Scientist: A glutamate on a helix of our target, reactive intermediate/imine deaminase from Actinomycetes, is surrounded by nanobody side chains and backbone.

The target sequence is: MSDTTVIRTEGAPAPAHTFSQGIKKGNLLQVSGQGPMDPVTNKYIAEGDVREQTRRTLENVKAILEAGGASVEDVLMFRVYLTTRDDFAAMNDVYGEFIAANVPSGQLPCRTTVFVDLPHEVMLVEIDALAVTG

The starting nanobody is: QVQLQESGGGLVQPGGSLRLSCTASESLYSFYVMGWYRQISGKERELVARIYAFSTPPDYSDSVKGRFTITRDNTKNTVYLQMNSLKRGDTAVYYCNAARFFGGRIEQIWGQGTQVTVSS

Co-folded model of the target and the binder:
């Protein structure tokens, strides 16, 4: 009857009441936009440091993917949201490390990067992901 | 053509130490990730340790955490694996690996391997 699974894990920050960490329907898994929040303390970290913020954000996305039975390899599209163009190169360095470590096939996912205001003033970066399994 | 040259393998007693070296034919900044994998006879190749070009801290497999340390020397284009408190189960061929973005893909480059034998 149900073909939709709500993804929840302690490996990523606790979700707000108004959204899920991730939703899986059939072979599609959407990870909600993650920020640089520590999943144990539920506090934003590394103020002013987009490199560490990107690393934390990507690990939160990865934890939700894995809790949904997917891996980074299954990601079709990453969406990256930055607050300033000045942070693009630093974000991209860490993103490259993450992809190189987590995509053994070597096939790169799609990506879109945009510059916007984010919901919390400490956030320099937010990332969501769409994965396709099977 | 990028090449990785491993050295430092050999025979060692349980509890002993070895340091493996992996020298790249070009700057280590060409690679987002470098690391060591090992193949225990009869098993699949497995990750031992990885080191990153920029800011991500090194990571280790659970079986070697606390005993092995991966480091890099950018001036010598060399990555090291310090292996302490060696156990018989660490006997394997150890392979250096590097990953870079090339030709629109992640390219994996492998060394030839160096034998580590832990035996008395």
């Amino acid at each position: 009857m149900s073909d939709t699974t709500v993804i929840r894990t302690e490996g990523a920050p606790a979700p707000a009441h108004t959204f899920s960490q991730g939703i899986k329907k059939g072979n599609l898994l959407q990870v909600s936009g993650q920020g640089p929040m520590d999943p144990v303390t539920n506090k934003y970290i590394a103020e002013g440091d987009v490199r560490e913020q990107t690393r934390r954000t990507l690990e939160n996305v990865k934890a939700i993917l894995e809790a949904g039975g997917a891996s980074v390899e299954d990601v079709l599209m990453f969406r990256v949201y930055l607050t300033t163009r000045d942070d693009f190169a630093a974000m991209n360095d860490v993103y490259g490390e993450f992809i190189a470590a987590n995509v053994p096939s070597g096939q790169l996912p799609c990506r879109t990067t945009v510059f916007v205001d984010l919901p919390h003033e400490v956030m320099l970066v937010e990332i969501d992901a769409l994965a396709v399994t099977g | 053509q990028v090449q990785l040259q491993e050295s430092g393998g050999g025979l060692v007693q349980p509890g002993g130490s070895l340091r493996l070296s992996c020298t790249a034919s070009e700057s280590l900044y060409s690679f987002y990730v470098m690391g060591w994998y090992r193949q225990i006879s009869g098993k699949e190749r497995e990750l031992v340790a990885r080191i990153y070009a920029f800011s991500t801290p090194p990571d280790y497999s659970d079986s070697v955490k606390g005993r092995f340390t991966i480091t890099r020397d950018n001036t010598k284009n060399t990555v090291y694996l310090q292996m302490n408190s060696l156990k018989r189960g660490d006997t394997a061929v150890y392979y250096c690996n590097a990953a870079r973005f090339f030709g629109g893909r992640i390219e994996q480059i492998w060394g030839q391997g160096t034998q580590v034998t832990v035996s008395s």

How do the two meet?

Colleague: That glutamate is E97, counting sequentially along each chain, with no antibody numbering scheme. The binder's CDR2 loop hydrogen-bonds to it through F54, S55 and T56, while Y32 and V33 in CDR1 lie against the same helix. In CDR3, F101 and I106 cover target I99 and the following loop, out to L108. Nothing here is measured in a lab: the structures are computed, and each effect is judged by how a prediction model rates the interface.

Scientist: Call the best design so far the incumbent, and compare each trial with it. What does R50Y in the binder's CDR2 do?

Colleague: It gives a large predicted loss. The arginine hydrogen-bonds to the backbone of target A101, near the helix end. Tyrosine may be unable to replace that long, charged donor, but the variant has no reliable placement to check.

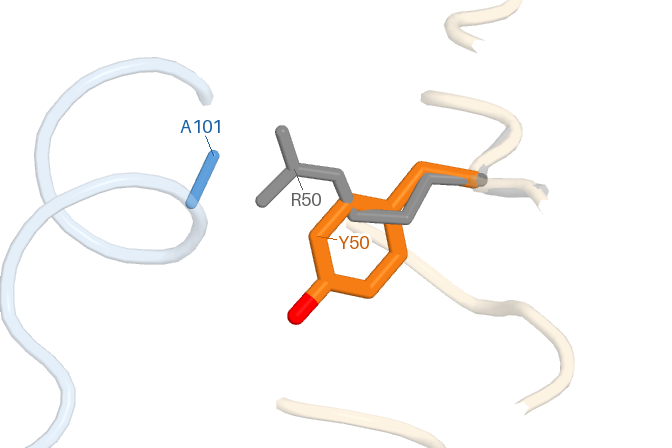
R50Y overlaid on the earlier pose near target A101, with the old side chain gray, the new one orange and the target blue. Dashes in these pictures mark polar contacts in a single prediction; a bond that most other predictions lack is treated as absent in the text.

Scientist: And Y52Q, in the same loop?

Colleague: Predicted affinity falls sharply. The tyrosine rests against target E97 and A101, and a flexible, polar glutamine probably makes a poor substitute for its broad ring. Where the variant sits is uncertain.

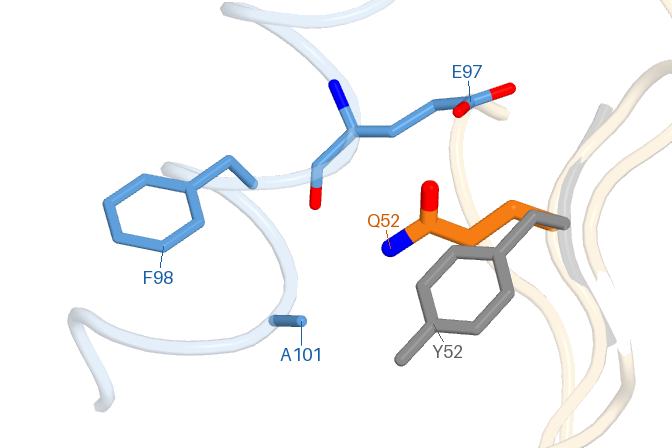
Y52Q overlaid on the earlier pose, with target E97, F98 and A101.

Scientist: What about Y32D in CDR1?

Colleague: Another large predicted loss. Y32 covers target D93, G96 and E97. The variant cannot be placed with confidence, but aspartate removes the ring and would bring a negative charge near two acids, so repulsion is plausible.

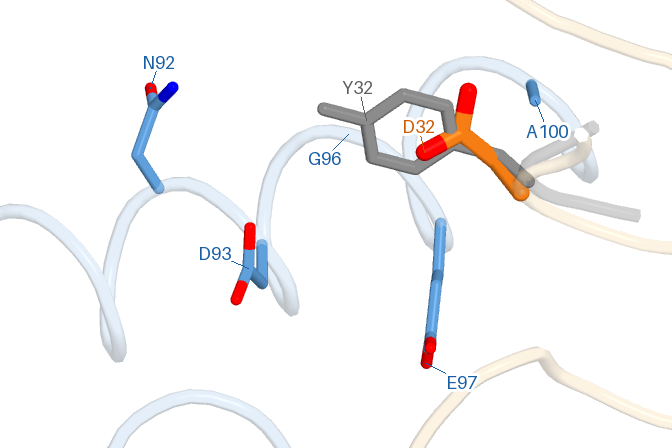
Y32D beside target D93, G96, E97 and A100.

Scientist: How does R105T in CDR3 fare?

Colleague: Predicted affinity falls, though less steeply. The binder's arginine donates a hydrogen bond to the backbone of target S105. Threonine may be too short to reach, although its modelled position is too doubtful to tell.

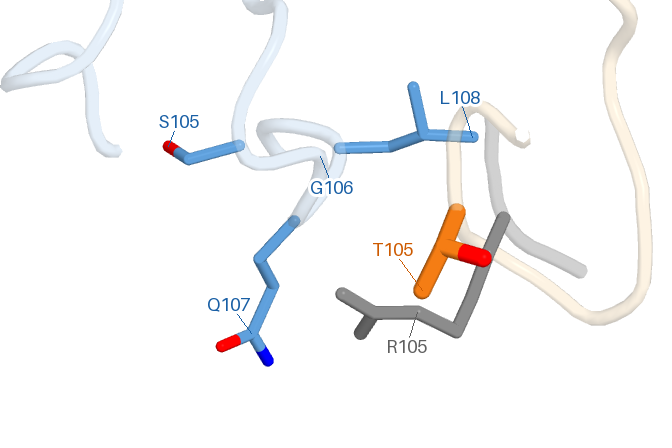
R105T beside target S105, G106, Q107 and L108.

Scientist: What happens with V33I in CDR1?

Colleague: That is a predicted gain, and it becomes the incumbent. Valine touches target A100, while isoleucine, one carbon larger, reaches A101 too, probably filling more space over these small nonpolar residues. The neighbours adjust: binder A53 gains a backbone hydrogen bond to target E97, and Y32 trades target D93 for A100. Binder Y52 and F101 lose touch with target A101 and G96, respectively.

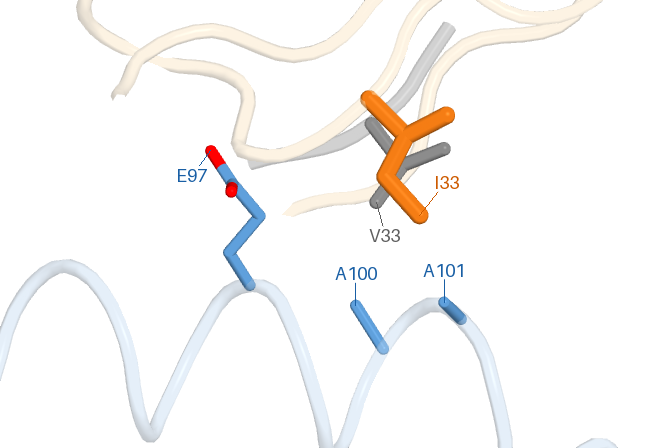
V33I with target E97, A100 and A101.

Scientist: With I33 in place, what does F54H do in CDR2?

Colleague: Predicted affinity is essentially unchanged, so F54 stays. Both rings lie against target D93 and E97, and the backbone hydrogen bond to E97 persists. A more polar flat ring appears to serve about equally well.

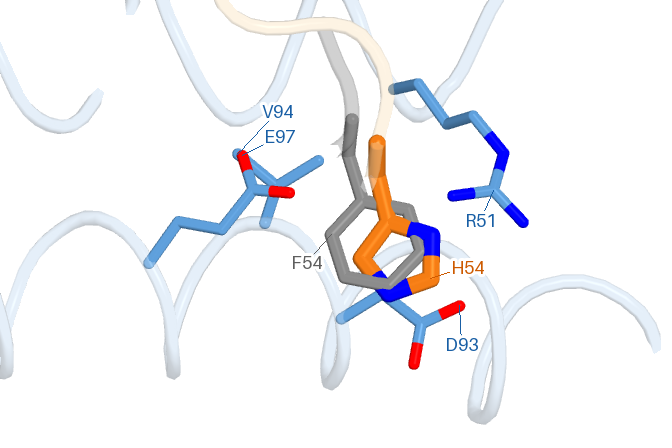
F54H with target R51, D93, V94 and E97.

Scientist: And G104N in CDR3?

Colleague: The predicted loss is large. The glycine only grazes target L108, and the variant has no dependable pose, so contacts don't explain it. Perhaps the loop needs glycine's small size or backbone freedom.

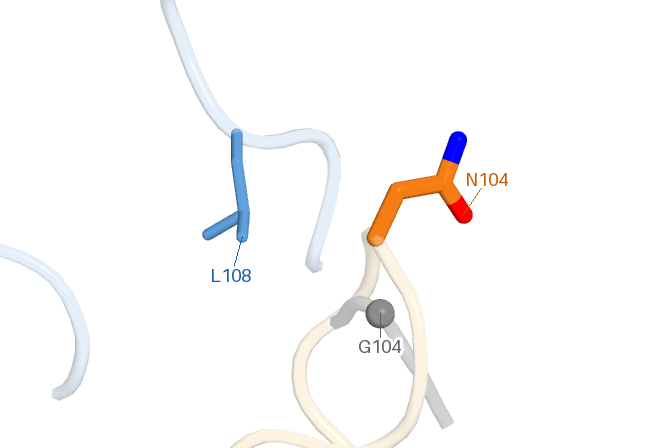
G104N near target L108.

Scientist: Suppose Y29S, Y52F and I106V come together, one in each CDR?

Colleague: Predicted affinity rises, and all three enter the incumbent. Binder position 29 has no lasting target contact either way. F52 lies on target E97 as tyrosine does, so that contact needs no hydroxyl. V106 keeps the contact with target A100 and the backbone-to-backbone hydrogen bond with G106, but its other packing moves from G106 and L108 to V103 and P104. Binder F101 gains target G96, I99 and A100, while Y32 leaves A100. The smaller valine may let CDR3 settle differently, but no single mutation can take the credit.

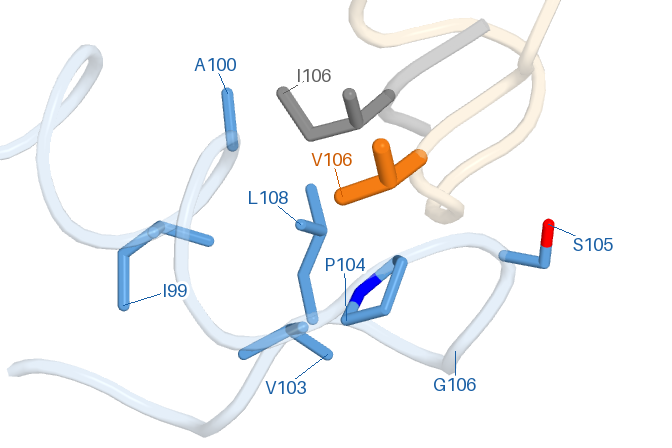
I106V among target I99, A100, V103, P104, G106 and L108.

Scientist: What comes of A53K in CDR2?

Colleague: A predicted gain, and the lysine is carried forward. Both side chains only brush target E97, so the contacts offer no explanation. A positive charge near this acidic stretch might help at a distance.

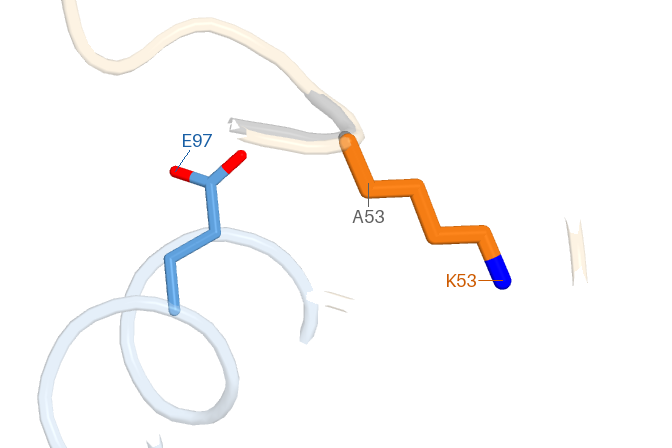
A53K near target E97.

Scientist: How does Y32D behave on this incumbent?

Colleague: Again predicted affinity falls steeply. The tyrosine here lies over target G96 and E97, and the aspartate variant has no trustworthy placement. The same result in two backgrounds suggests that this spot needs the ring, rejects the charge, or both.

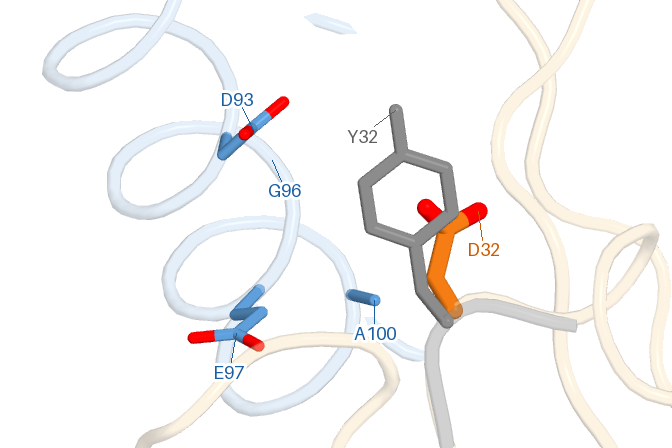
Y32D overlaid on the earlier pose, with target D93, G96, E97 and A100.

Scientist: What about S55H in the binder's CDR2?

Colleague: Predicted affinity rises, making this the incumbent. Serine hydrogen-bonds to target R55 and, through its backbone, to E97. Histidine keeps the backbone bond, nestles against target R51, E52, R55 and V94, and hydrogen-bonds to E52. Its ring offers both packing surface and polar nitrogens, which probably suits this patch of mixed charges. In CDR3, V106 picks up target I99, while R105 loosens from target G106 and Q107.

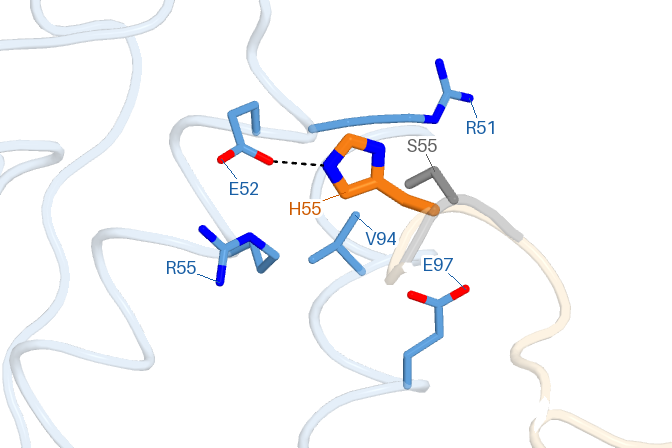
S55H with target R51, E52, R55, V94 and E97.

Scientist: Now take Y32L in CDR1 with G104M and R105D in CDR3.

Colleague: Together they bring a large predicted loss. L32 touches target A100 instead of G96 and E97. M104 and D105 only skim the target loop, like the residues they replace. Binder F101 loses target A100, and V106 gives up target I99 and V103 while gaining G106. Binder R50 gains a hydrogen bond to the backbone of target A101. Poorer nonpolar packing may be the cost, but the mutations' effects can't be separated.

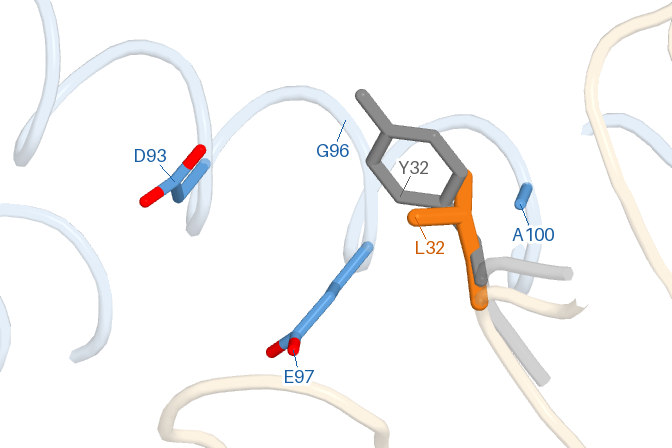
Y32L with target D93, G96, E97 and A100.

Scientist: And Q108I, further along CDR3?

Colleague: No appreciable predicted change, and the incumbent keeps Q108. Glutamine hydrogen-bonds to the backbone of target P104, which isoleucine hardly reaches, and binder F52 also loses its contact with target A101. That hydrogen bond seems to be dispensable.

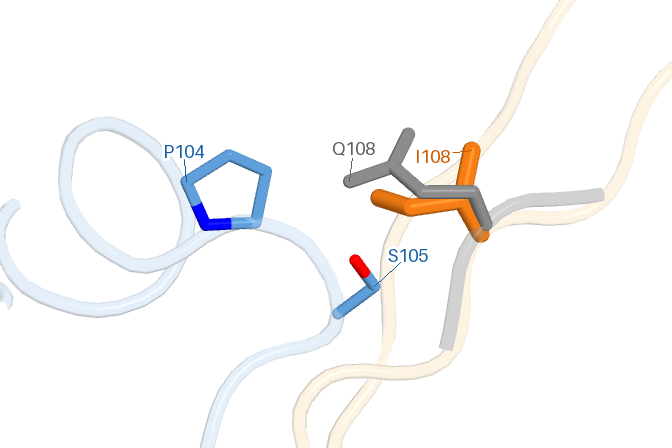
Q108I near target P104 and S105.

Scientist: What does H55E do in CDR2?

Colleague: It is a predicted loss. Glutamate forms a salt bridge with target R51, but gives up histidine's contacts with E52, R55 and V94. The backbone bonds from binder positions 55 and 56 to target E97 go too, though T56 gains a hydrogen bond to target R55. An attractive charge pair apparently doesn't repay the loss of the broader fit.

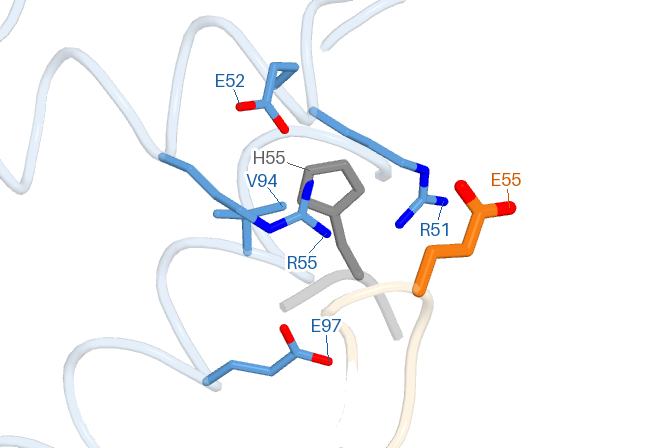
H55E with target R51, E52, R55, V94 and E97.

Scientist: How about Y32I, F54G and R105M, across the three loops?

Colleague: Predicted affinity falls a long way. I32 touches target E97 and A100 but leaves G96. G54 retains the backbone bond to target E97, with no ring to cover D93 and E97, and binder H55 loses target E52 and R55. M105 does settle against target G106 and Q107. Removing two aromatic rings is a plausible cause, though this trial isolates neither.

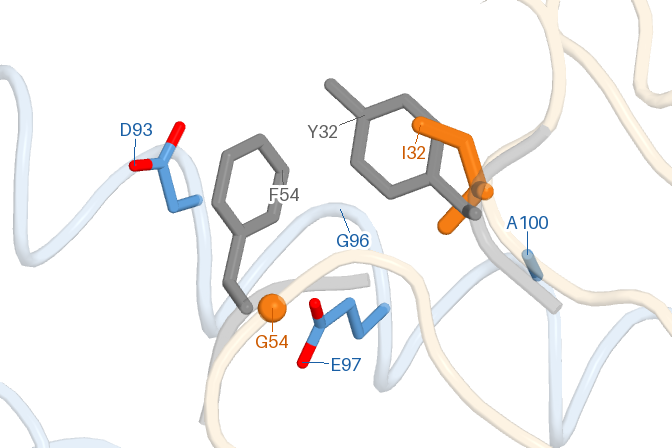
Y32I and F54G with target D93, G96, E97 and A100.

Scientist: And Y32L combined with F101Y and R105Y in CDR3?

Colleague: This too is a large predicted loss. Leucine makes only glancing contact where Y32 lies on the helix. Y101 keeps target G96 and L108 but loses I99 and A100, perhaps because a hydroxyl suits that nonpolar patch poorly. Y105 gains packing against target G106 and Q107, while binder H55 loses target R55, V94 and its backbone bond to E97. Any of the three mutations could contribute.

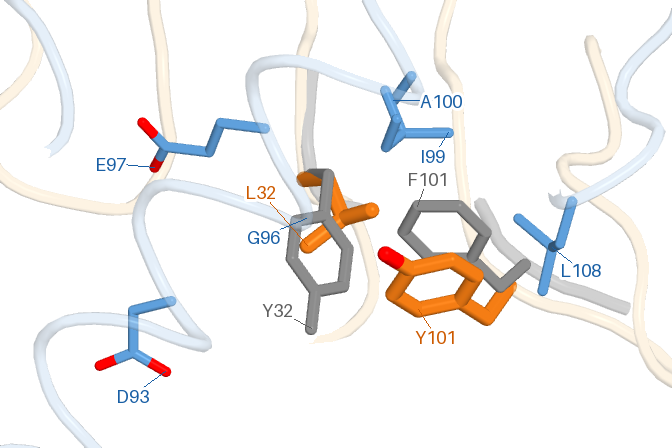
F101Y and Y32L with target G96, E97, I99, A100 and L108.

Scientist: What follows from M34V, H55G and R105Q together?

Colleague: A steep fall in predicted affinity. Binder position 34, in CDR1, makes no consistent target contact before or after, and position 105 stays peripheral. G55 merely grazes target R55, without histidine's packing or hydrogen bonds. Binder T56 loses its backbone bond to target E97, although K53 gains one. Losing histidine is the most visible change, but an effect of V34 within the nanobody, or of Q105, can't be excluded.

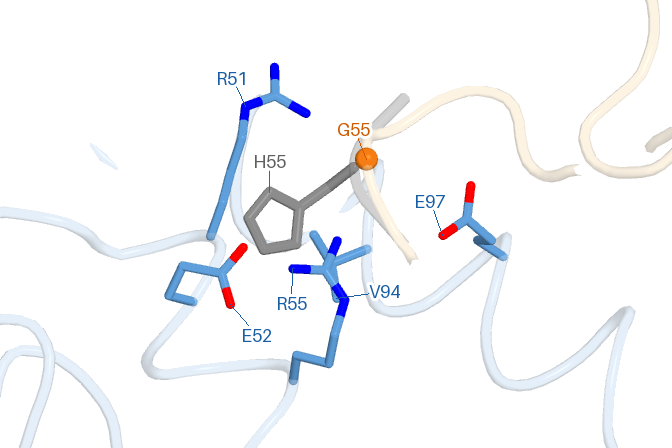
H55G with target R51, E52, R55, V94 and E97.

Scientist: What about F54I alone, in CDR2?

Colleague: The prediction is a large loss. Isoleucine keeps the contacts with target D93 and E97 and the backbone bond, and even adds V94. Elsewhere, binder F52 loses target A101 and V106 loses target I99, while Y32 and R105 gain contacts. Those changes don't clearly explain the size of the drop. Since histidine is tolerated here, I infer that a flat ring fits better than a branched side chain.

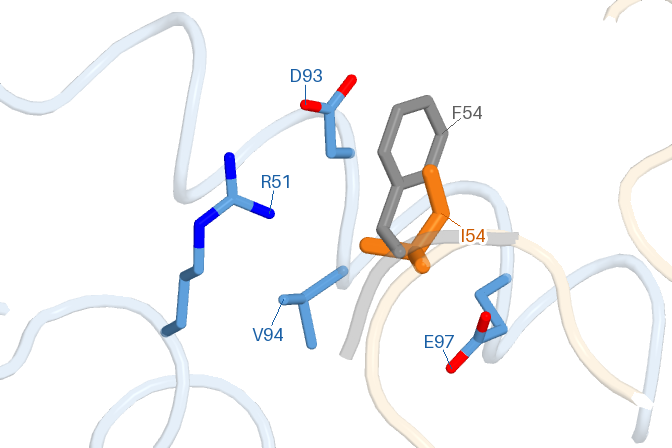
F54I with target R51, D93, V94 and E97.

Scientist: Which design is best overall?

Colleague: The one carrying Y29S, V33I, Y52F, A53K, S55H and I106V. It shows a large predicted gain over the start, and its interface is modelled with confidence.

Its sequence is: QVQLQESGGGLVQPGGSLRLSCTASESLSSFYIMGWYRQISGKERELVARIFKFHTPPDYSDSVKGRFTITRDNTKNTVYLQMNSLKRGDTAVYYCNAARFFGGRVEQIWGQGTQVTVSS

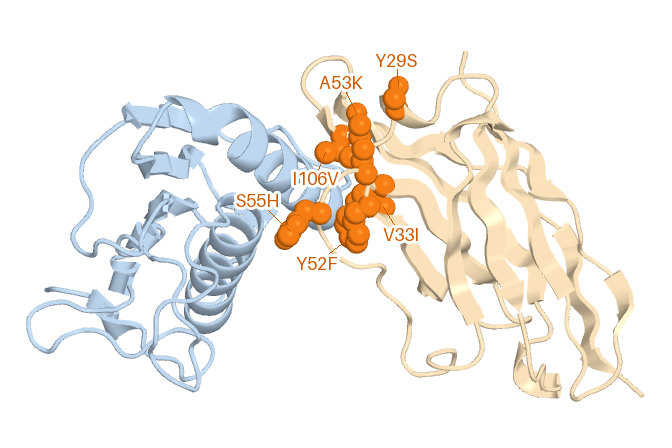
The final complex, with the target pale blue, the binder pale orange and side chains that differ from the start as orange spheres.

Scientist: So what does this target want from a binder?

Colleague: The predictions favor enclosing target E97 with hydrogen bonds from the binder's backbone at 54 to 56 and from the T56 side chain, flanked by rings: tyrosine at 32, phenylalanine or tyrosine at 52, and phenylalanine or histidine at 54. They favor histidine at 55 against target R51, E52, R55 and V94, isoleucine at 33 over target A100 and A101, and lysine at 53. Nonpolar F101 and V106 in the binder cover target I99, A100 and the following loop.

They also favor keeping binder R50, G104 and R105, despite their sparse final contacts, whereas position 108 accepts glutamine or isoleucine. The changes to avoid are an acid at binder position 32 or 55, and exchanging the rings around target E97 for small, flexible or branched side chains.